# Shaping a nanobody against a Pseudomonas LuxR-type protein

Our target was a Pseudomonas protein containing a LuxR-type helix-turn-helix domain, and the sequence used may represent just one domain of it. The site was a largely helical surface with a few loop residues.

Target sequence: MYRSTTASIQPLPAQVSFQPQECKQPHAIKLTAREKEVLQWSAIGKSSWEIAQIVDCTEAGVNYHFCNIRRKFGVRSRWIAMVMALEQGLIQTP

Starting nanobody: QVQLVESGGGLVQAGGSLRLSCAASGSIAHAILAGWYRQAPGKQRELVAAILLNGNIVYADSVKGRFTLSRDNAKNTVYLQMNSLKPEDTAVYYCNVWLSRAYWGQGTQVTVSS

Residues are numbered sequentially along each chain, without an antibody numbering scheme. At the outset, the nanobody's CDR1 rested against target Ala43, Val83, Thr93 and Pro94, its CDR2 gathered around target Trp79, and its CDR3 reached target Thr93.

A script chose each round's mutations and applied them to the current lead, the best design so far. All structures, and every gain or loss in binding, were computed predictions that no experiment checked.

## Round 1: S100I

We began in CDR3 with S100I, at a serine that made a backbone hydrogen bond to target Thr93. The variant was inferior by the score. It could not be placed reliably on the target, but perhaps a beta-branched side chain suited this loop poorly.

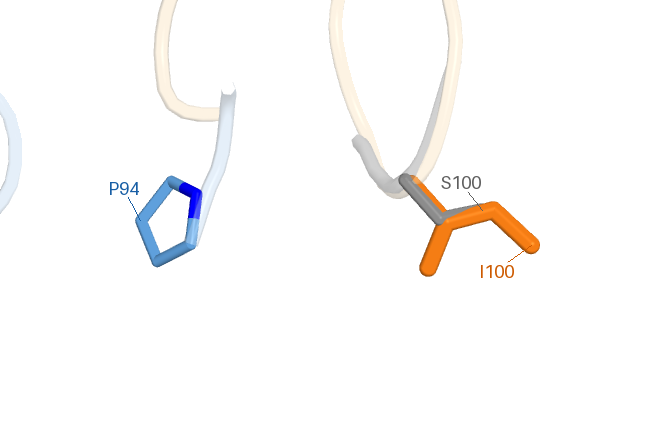
S100I is shown near target Pro94, with the old side chain gray, the new one orange and the target blue. Dashes in these pictures mark polar contacts in a single prediction; a bond that most other predictions lack is treated as absent in the text.

## Round 2: I32L/L52M

Next came I32L/L52M. Binder Ile32 had touched target Ala43, Thr93 and Pro94, while binder Leu52 lay against target Trp79 and Met82. By the score, the pair was inferior to the starting design. No dependable pose emerged. Both mutations kept hydrophobic character, suggesting that shape mattered at one position or both.

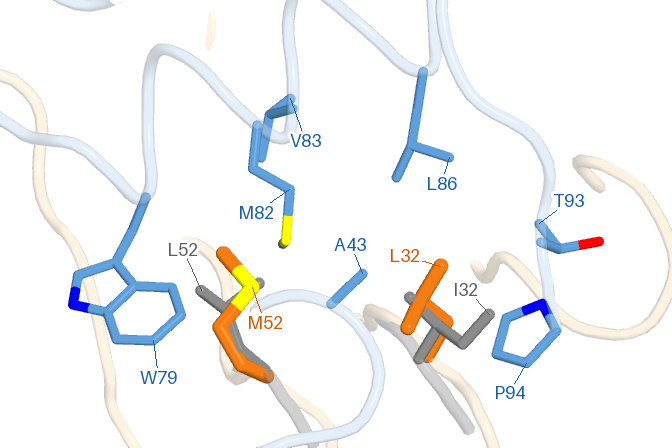
I32L/L52M is shown with target Ala43, Trp79, Met82, Thr93 and Pro94.

## Round 3: L52G/L53I

L52G/L53I changed neighboring CDR2 leucines, the first contacting target Trp79 and Met82, the second target Ile44. This design proved inferior by the score, and its placement was uncertain. Glycine plausibly left a hydrophobic patch uncovered, although its effect could not be separated from the isoleucine's.

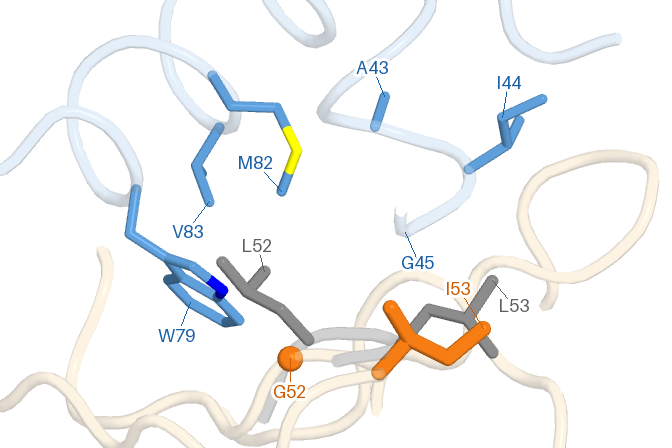
L52G/L53I appears beside target Ile44, Trp79 and Met82.

## Round 4: I32M/L53Q/N54Y

I32M/L53Q/N54Y altered binder Ile32, on target Ala43, Thr93 and Pro94, along with binder Leu53 and Asn54, on target Ile44 and Trp79 respectively. The result was inferior by the score. With no trustworthy pose, the cause stayed open; putting polar glutamine against a hydrophobic residue was one possibility.

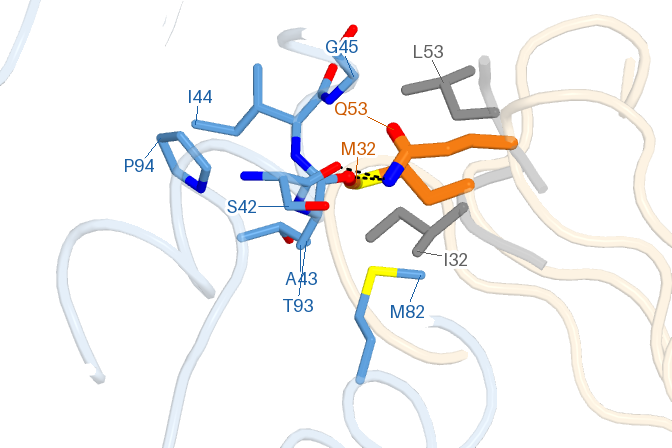
I32M/L53Q is shown with target Ala43, Ile44, Thr93 and Pro94.

## Round 5: N56W

N56W put tryptophan in place of a CDR2 asparagine that leaned on target Trp79. The score rated it inferior to the starting design. The model settled on no convincing arrangement, perhaps because the bulky indole lacked room beside the target's own.

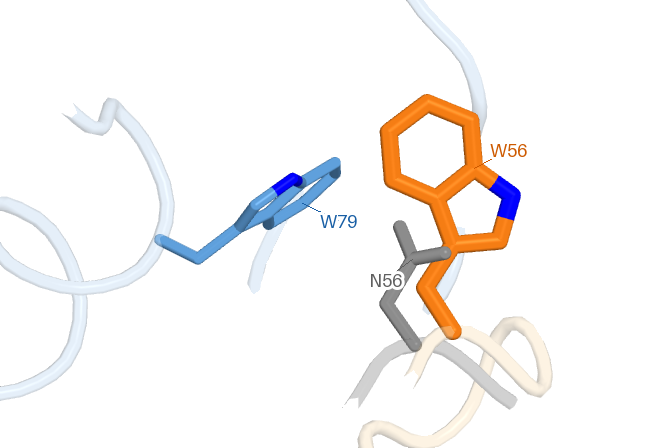
N56W is shown next to target Trp79.

## Round 6: L52F/S100K

L52F/S100K revisited the binder leucine on target Trp79 and Met82, and the serine with a backbone hydrogen bond to target Thr93. Superior by the score, this pair became the current lead.

The pose shifted, and binder Phe52 kept both contacts while adding target Val83. Binder Lys100 preserved the backbone bond. The broad aromatic ring probably covered the hydrophobic patch more fully, though neither mutation was tested alone.

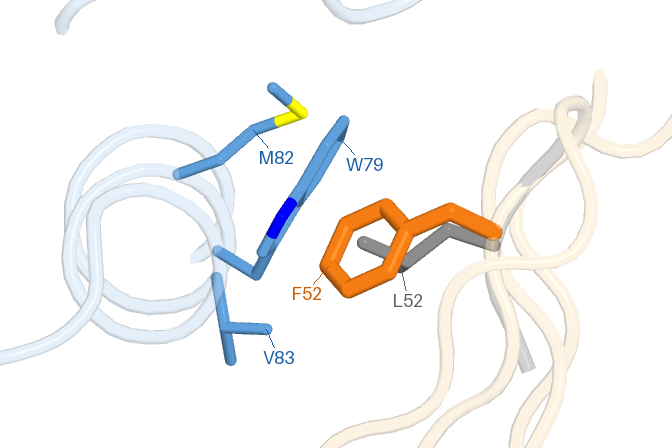
L52F is shown against target Trp79, Met82 and Val83.

## Round 7: F52I

F52I exchanged that ring, which spanned target Trp79, Met82 and Val83, for a branched aliphatic chain. The variant was inferior by the score and had no reliable pose. Because only one residue changed, this supported the idea that position 52 benefited from phenylalanine's size or flat face.

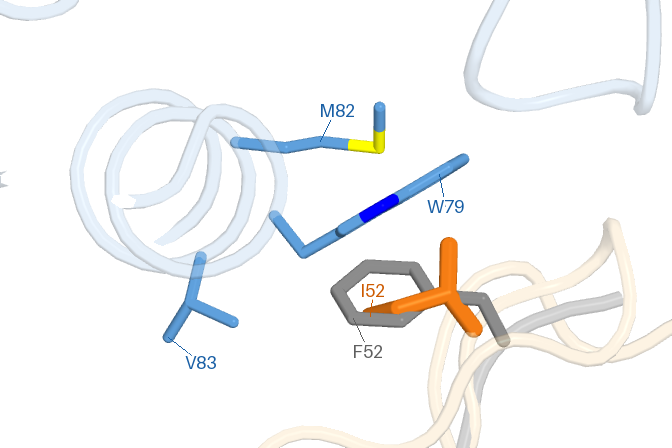
F52I is overlaid on the earlier design's pose, with target Trp79, Met82 and Val83.

## Round 8: I32F/L33K

I32F/L33K took us to CDR1, where Ile32 now touched target Ala43, Leu86, Thr93 and Pro94, and Leu33 touched target Val83. The outcome was far inferior by the score. No credible complex was predicted. Burying lysine's charge against valine could have been costly, as could crowding from phenylalanine.

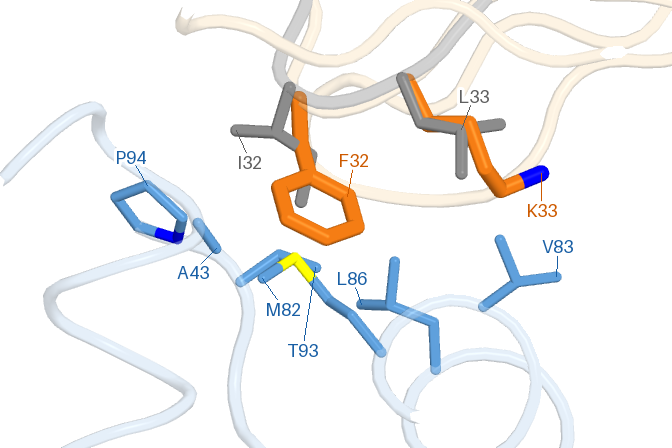
I32F/L33K is overlaid on the earlier design's pose, near target Ala43, Val83, Leu86 and Thr93.

## Round 9: I32F/N54E/L99F

I32F/N54E/L99F involved all three binder loops. Ile32 sat among target Ala43, Leu86, Thr93 and Pro94, Asn54 met target Trp79, and Leu99 only grazed target Thr93. The combination came out inferior by the score.

In a shifted pose, binder Phe32 touched target Ala43, Met82, Leu86 and Thr93, Glu54 met target Gly45, and Phe99 made a backbone hydrogen bond to target Thr93. Binder Leu53 lost target Ile44, so the new contacts may have come at the expense of CDR2 packing.

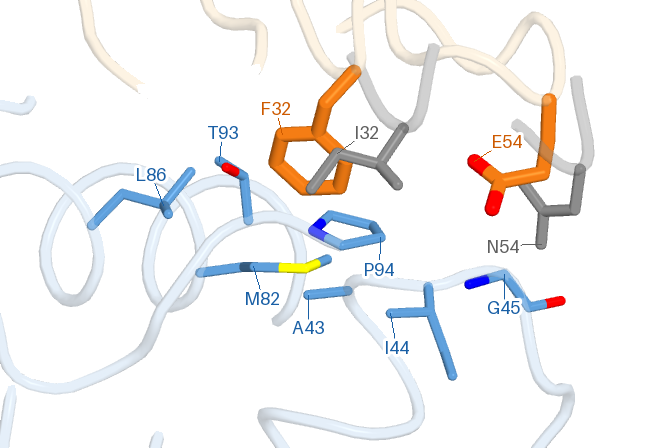
I32F/N54E appears with target Ala43, Gly45, Met82, Leu86 and Thr93.

## Round 10: L33Y

L33Y replaced the CDR1 leucine resting on target Val83. It was superior by the score and was carried forward. The pose adjusted, and binder Tyr33 reached both target Val83 and Leu86. Those residues lay about one helical turn apart, and the longer aromatic side chain probably helped by bridging them.

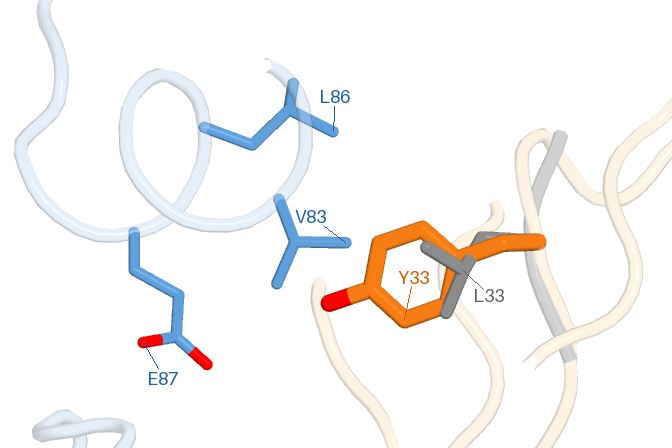
L33Y is shown with target Val83, Leu86 and Glu87, the old binder overlaid on the new pose.

## Round 11: Y33H/F52I/W98L

Y33H/F52I/W98L changed three binder aromatics: Tyr33 on target Val83 and Leu86, Phe52 on target Trp79, Met82 and Val83, and Trp98 on target Leu86. Against the current lead, it was far inferior by the score, and its pose was unresolved. Shrinking all three likely removed much of the packing along the target helix.

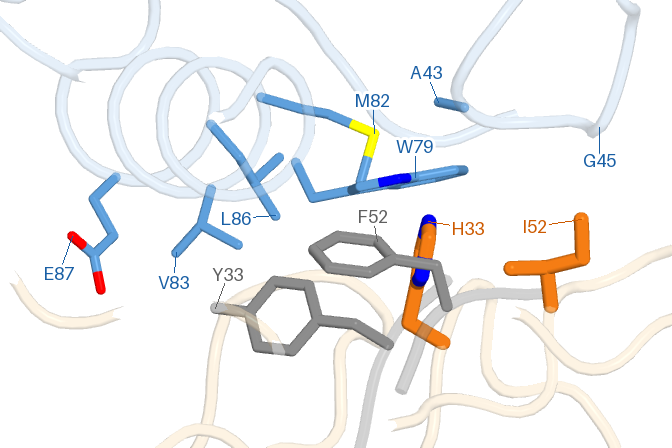
Y33H/F52I is shown with target Trp79, Met82, Val83 and Leu86.

## Round 12: N54P

N54P introduced proline where a CDR2 asparagine had touched target Trp79. The score marked it superior, making it the current lead. With a shift in pose, binder Pro54 contacted target Gly45 as well as Trp79. Proline restricts the backbone, so it may have steadied a favorable turn.

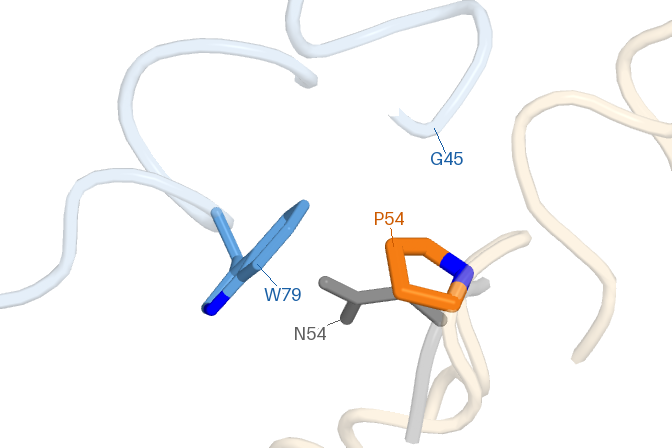
N54P appears with target Gly45 and Trp79.

## Round 13: N56T

N56T changed the binder's other asparagine beside target Trp79. The variant was comparable by the score and was not kept. Binder Thr56 touched the same tryptophan, suggesting that either small polar residue could serve here.

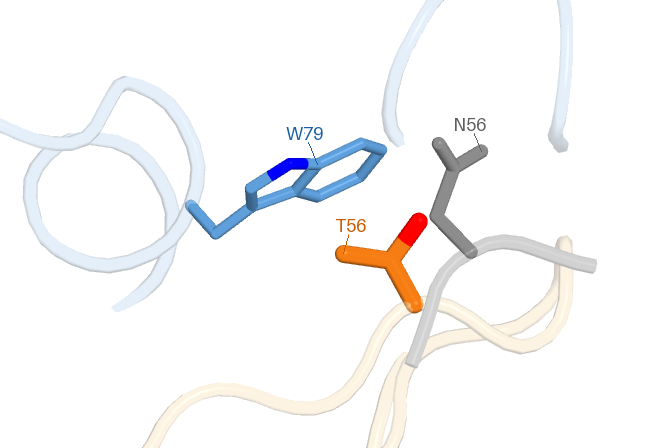
N56T is shown beside target Trp79.

## Round 14: I32V/G55D/N56T

I32V/G55D/N56T altered binder Ile32, on target Ala43, Leu86 and Thr93; Gly55, which had no consistent target partner; and Asn56, on target Trp79. Together they were superior by the score, and all three entered the current lead.

Binder Val32 and Thr56 kept those partners, and Asp55 gained no steady one. Elsewhere, binder Tyr37 lost a hydrogen bond to target Glu87, while binder Pro54 and Val58 lost target Trp79 and Ile80 respectively. The contacts did not explain the gain. Since N56T alone had changed little, the other mutations or the combination probably mattered.

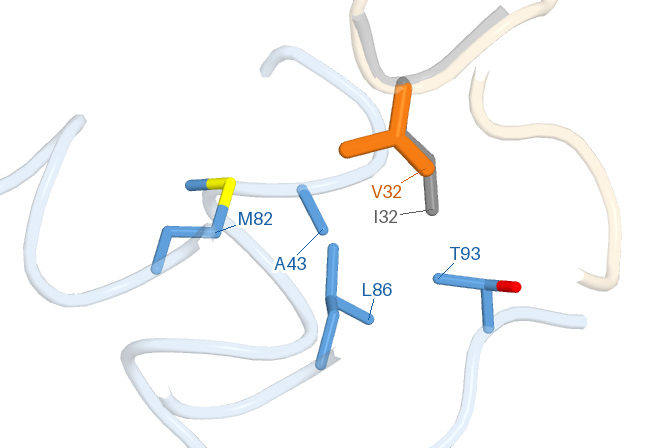
I32V is shown among target Ala43, Met82, Leu86 and Thr93.

## Round 15: L53Y

L53Y placed an aromatic ring where a CDR2 leucine met target Ile44. By the score, it was inferior. Binder Tyr53 retained that contact and added target Gly45, so lost contacts were not the explanation. Leucine may simply have fitted better.

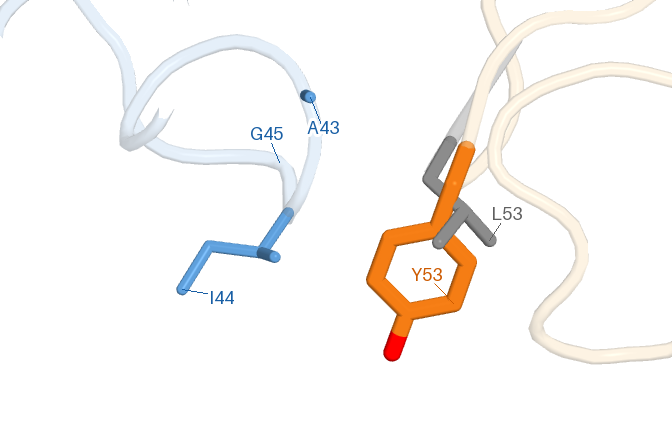
L53Y is shown with target Ala43, Ile44 and Gly45, the old binder overlaid on the new pose.

## Round 16: Y33L/W98R

Y33L/W98R replaced binder Tyr33, on target Val83 and Leu86, and binder Trp98, on target Leu86 and Glu87. This design was far inferior by the score.

The pose moved. Binder Arg98 kept both partners and formed a salt bridge with target Glu87, but binder Leu33 only brushed target Val83, and binder Val32 lost target Leu86. The charge pair apparently could not make up for the missing aromatic packing.

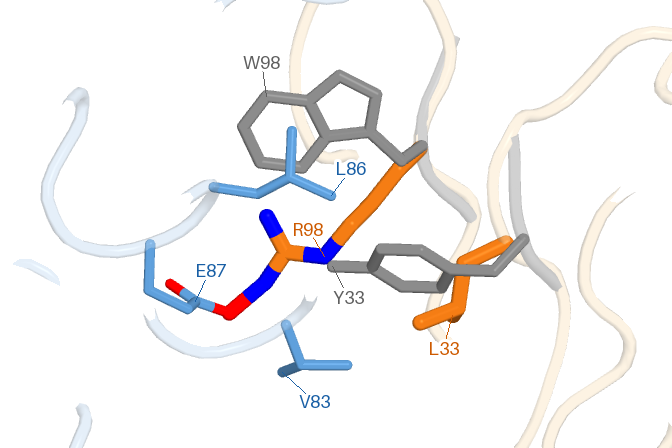
Y33L/W98R is shown with target Val83, Leu86 and Glu87, the old binder overlaid on the new pose.

## What this target wanted

The best design came from round 14 and carried I32V/L33Y/L52F/N54P/G55D/N56T/S100K. It was far superior to the start by the score, with a confidently predicted interface.

Final nanobody: QVQLVESGGGLVQAGGSLRLSCAASGSIAHAVYAGWYRQAPGKQRELVAAIFLPDTIVYADSVKGRFTLSRDNAKNTVYLQMNSLKPEDTAVYYCNVWLKRAYWGQGTQVTVSS

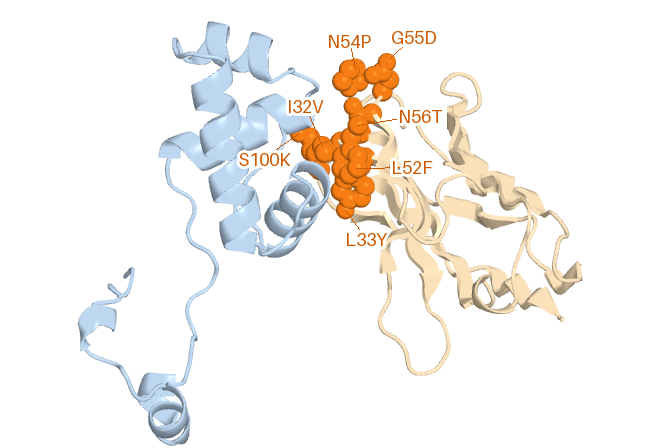
The final complex is shown with the target pale blue, the binder pale orange and the side chains that differ from the start as orange spheres.

The predictions favored aromatic side chains along the target's largely hydrophobic helix face: binder Phe52 over target Trp79, Met82 and Val83, and binder Tyr33 across target Val83 and Leu86. Binder Trp98 covered target Leu86 and Glu87, although it was never changed alone.

Around that core, they favored compact binder residues: Val32 against target Ala43, Leu86 and Thr93, Leu53 on target Ile44, Pro54 at target Gly45, and threonine or asparagine at 56, joining Val58 on target Trp79. Binder Leu99 supplied a backbone hydrogen bond to target Thr93.

They disfavored isoleucine at binder positions 52 and 100, tyrosine at 53 and tryptophan at 56, as well as combinations with phenylalanine at 32 or lysine at 33. Above all, predicted binding favored keeping the aromatic core intact, even when replacing part of it offered a salt bridge.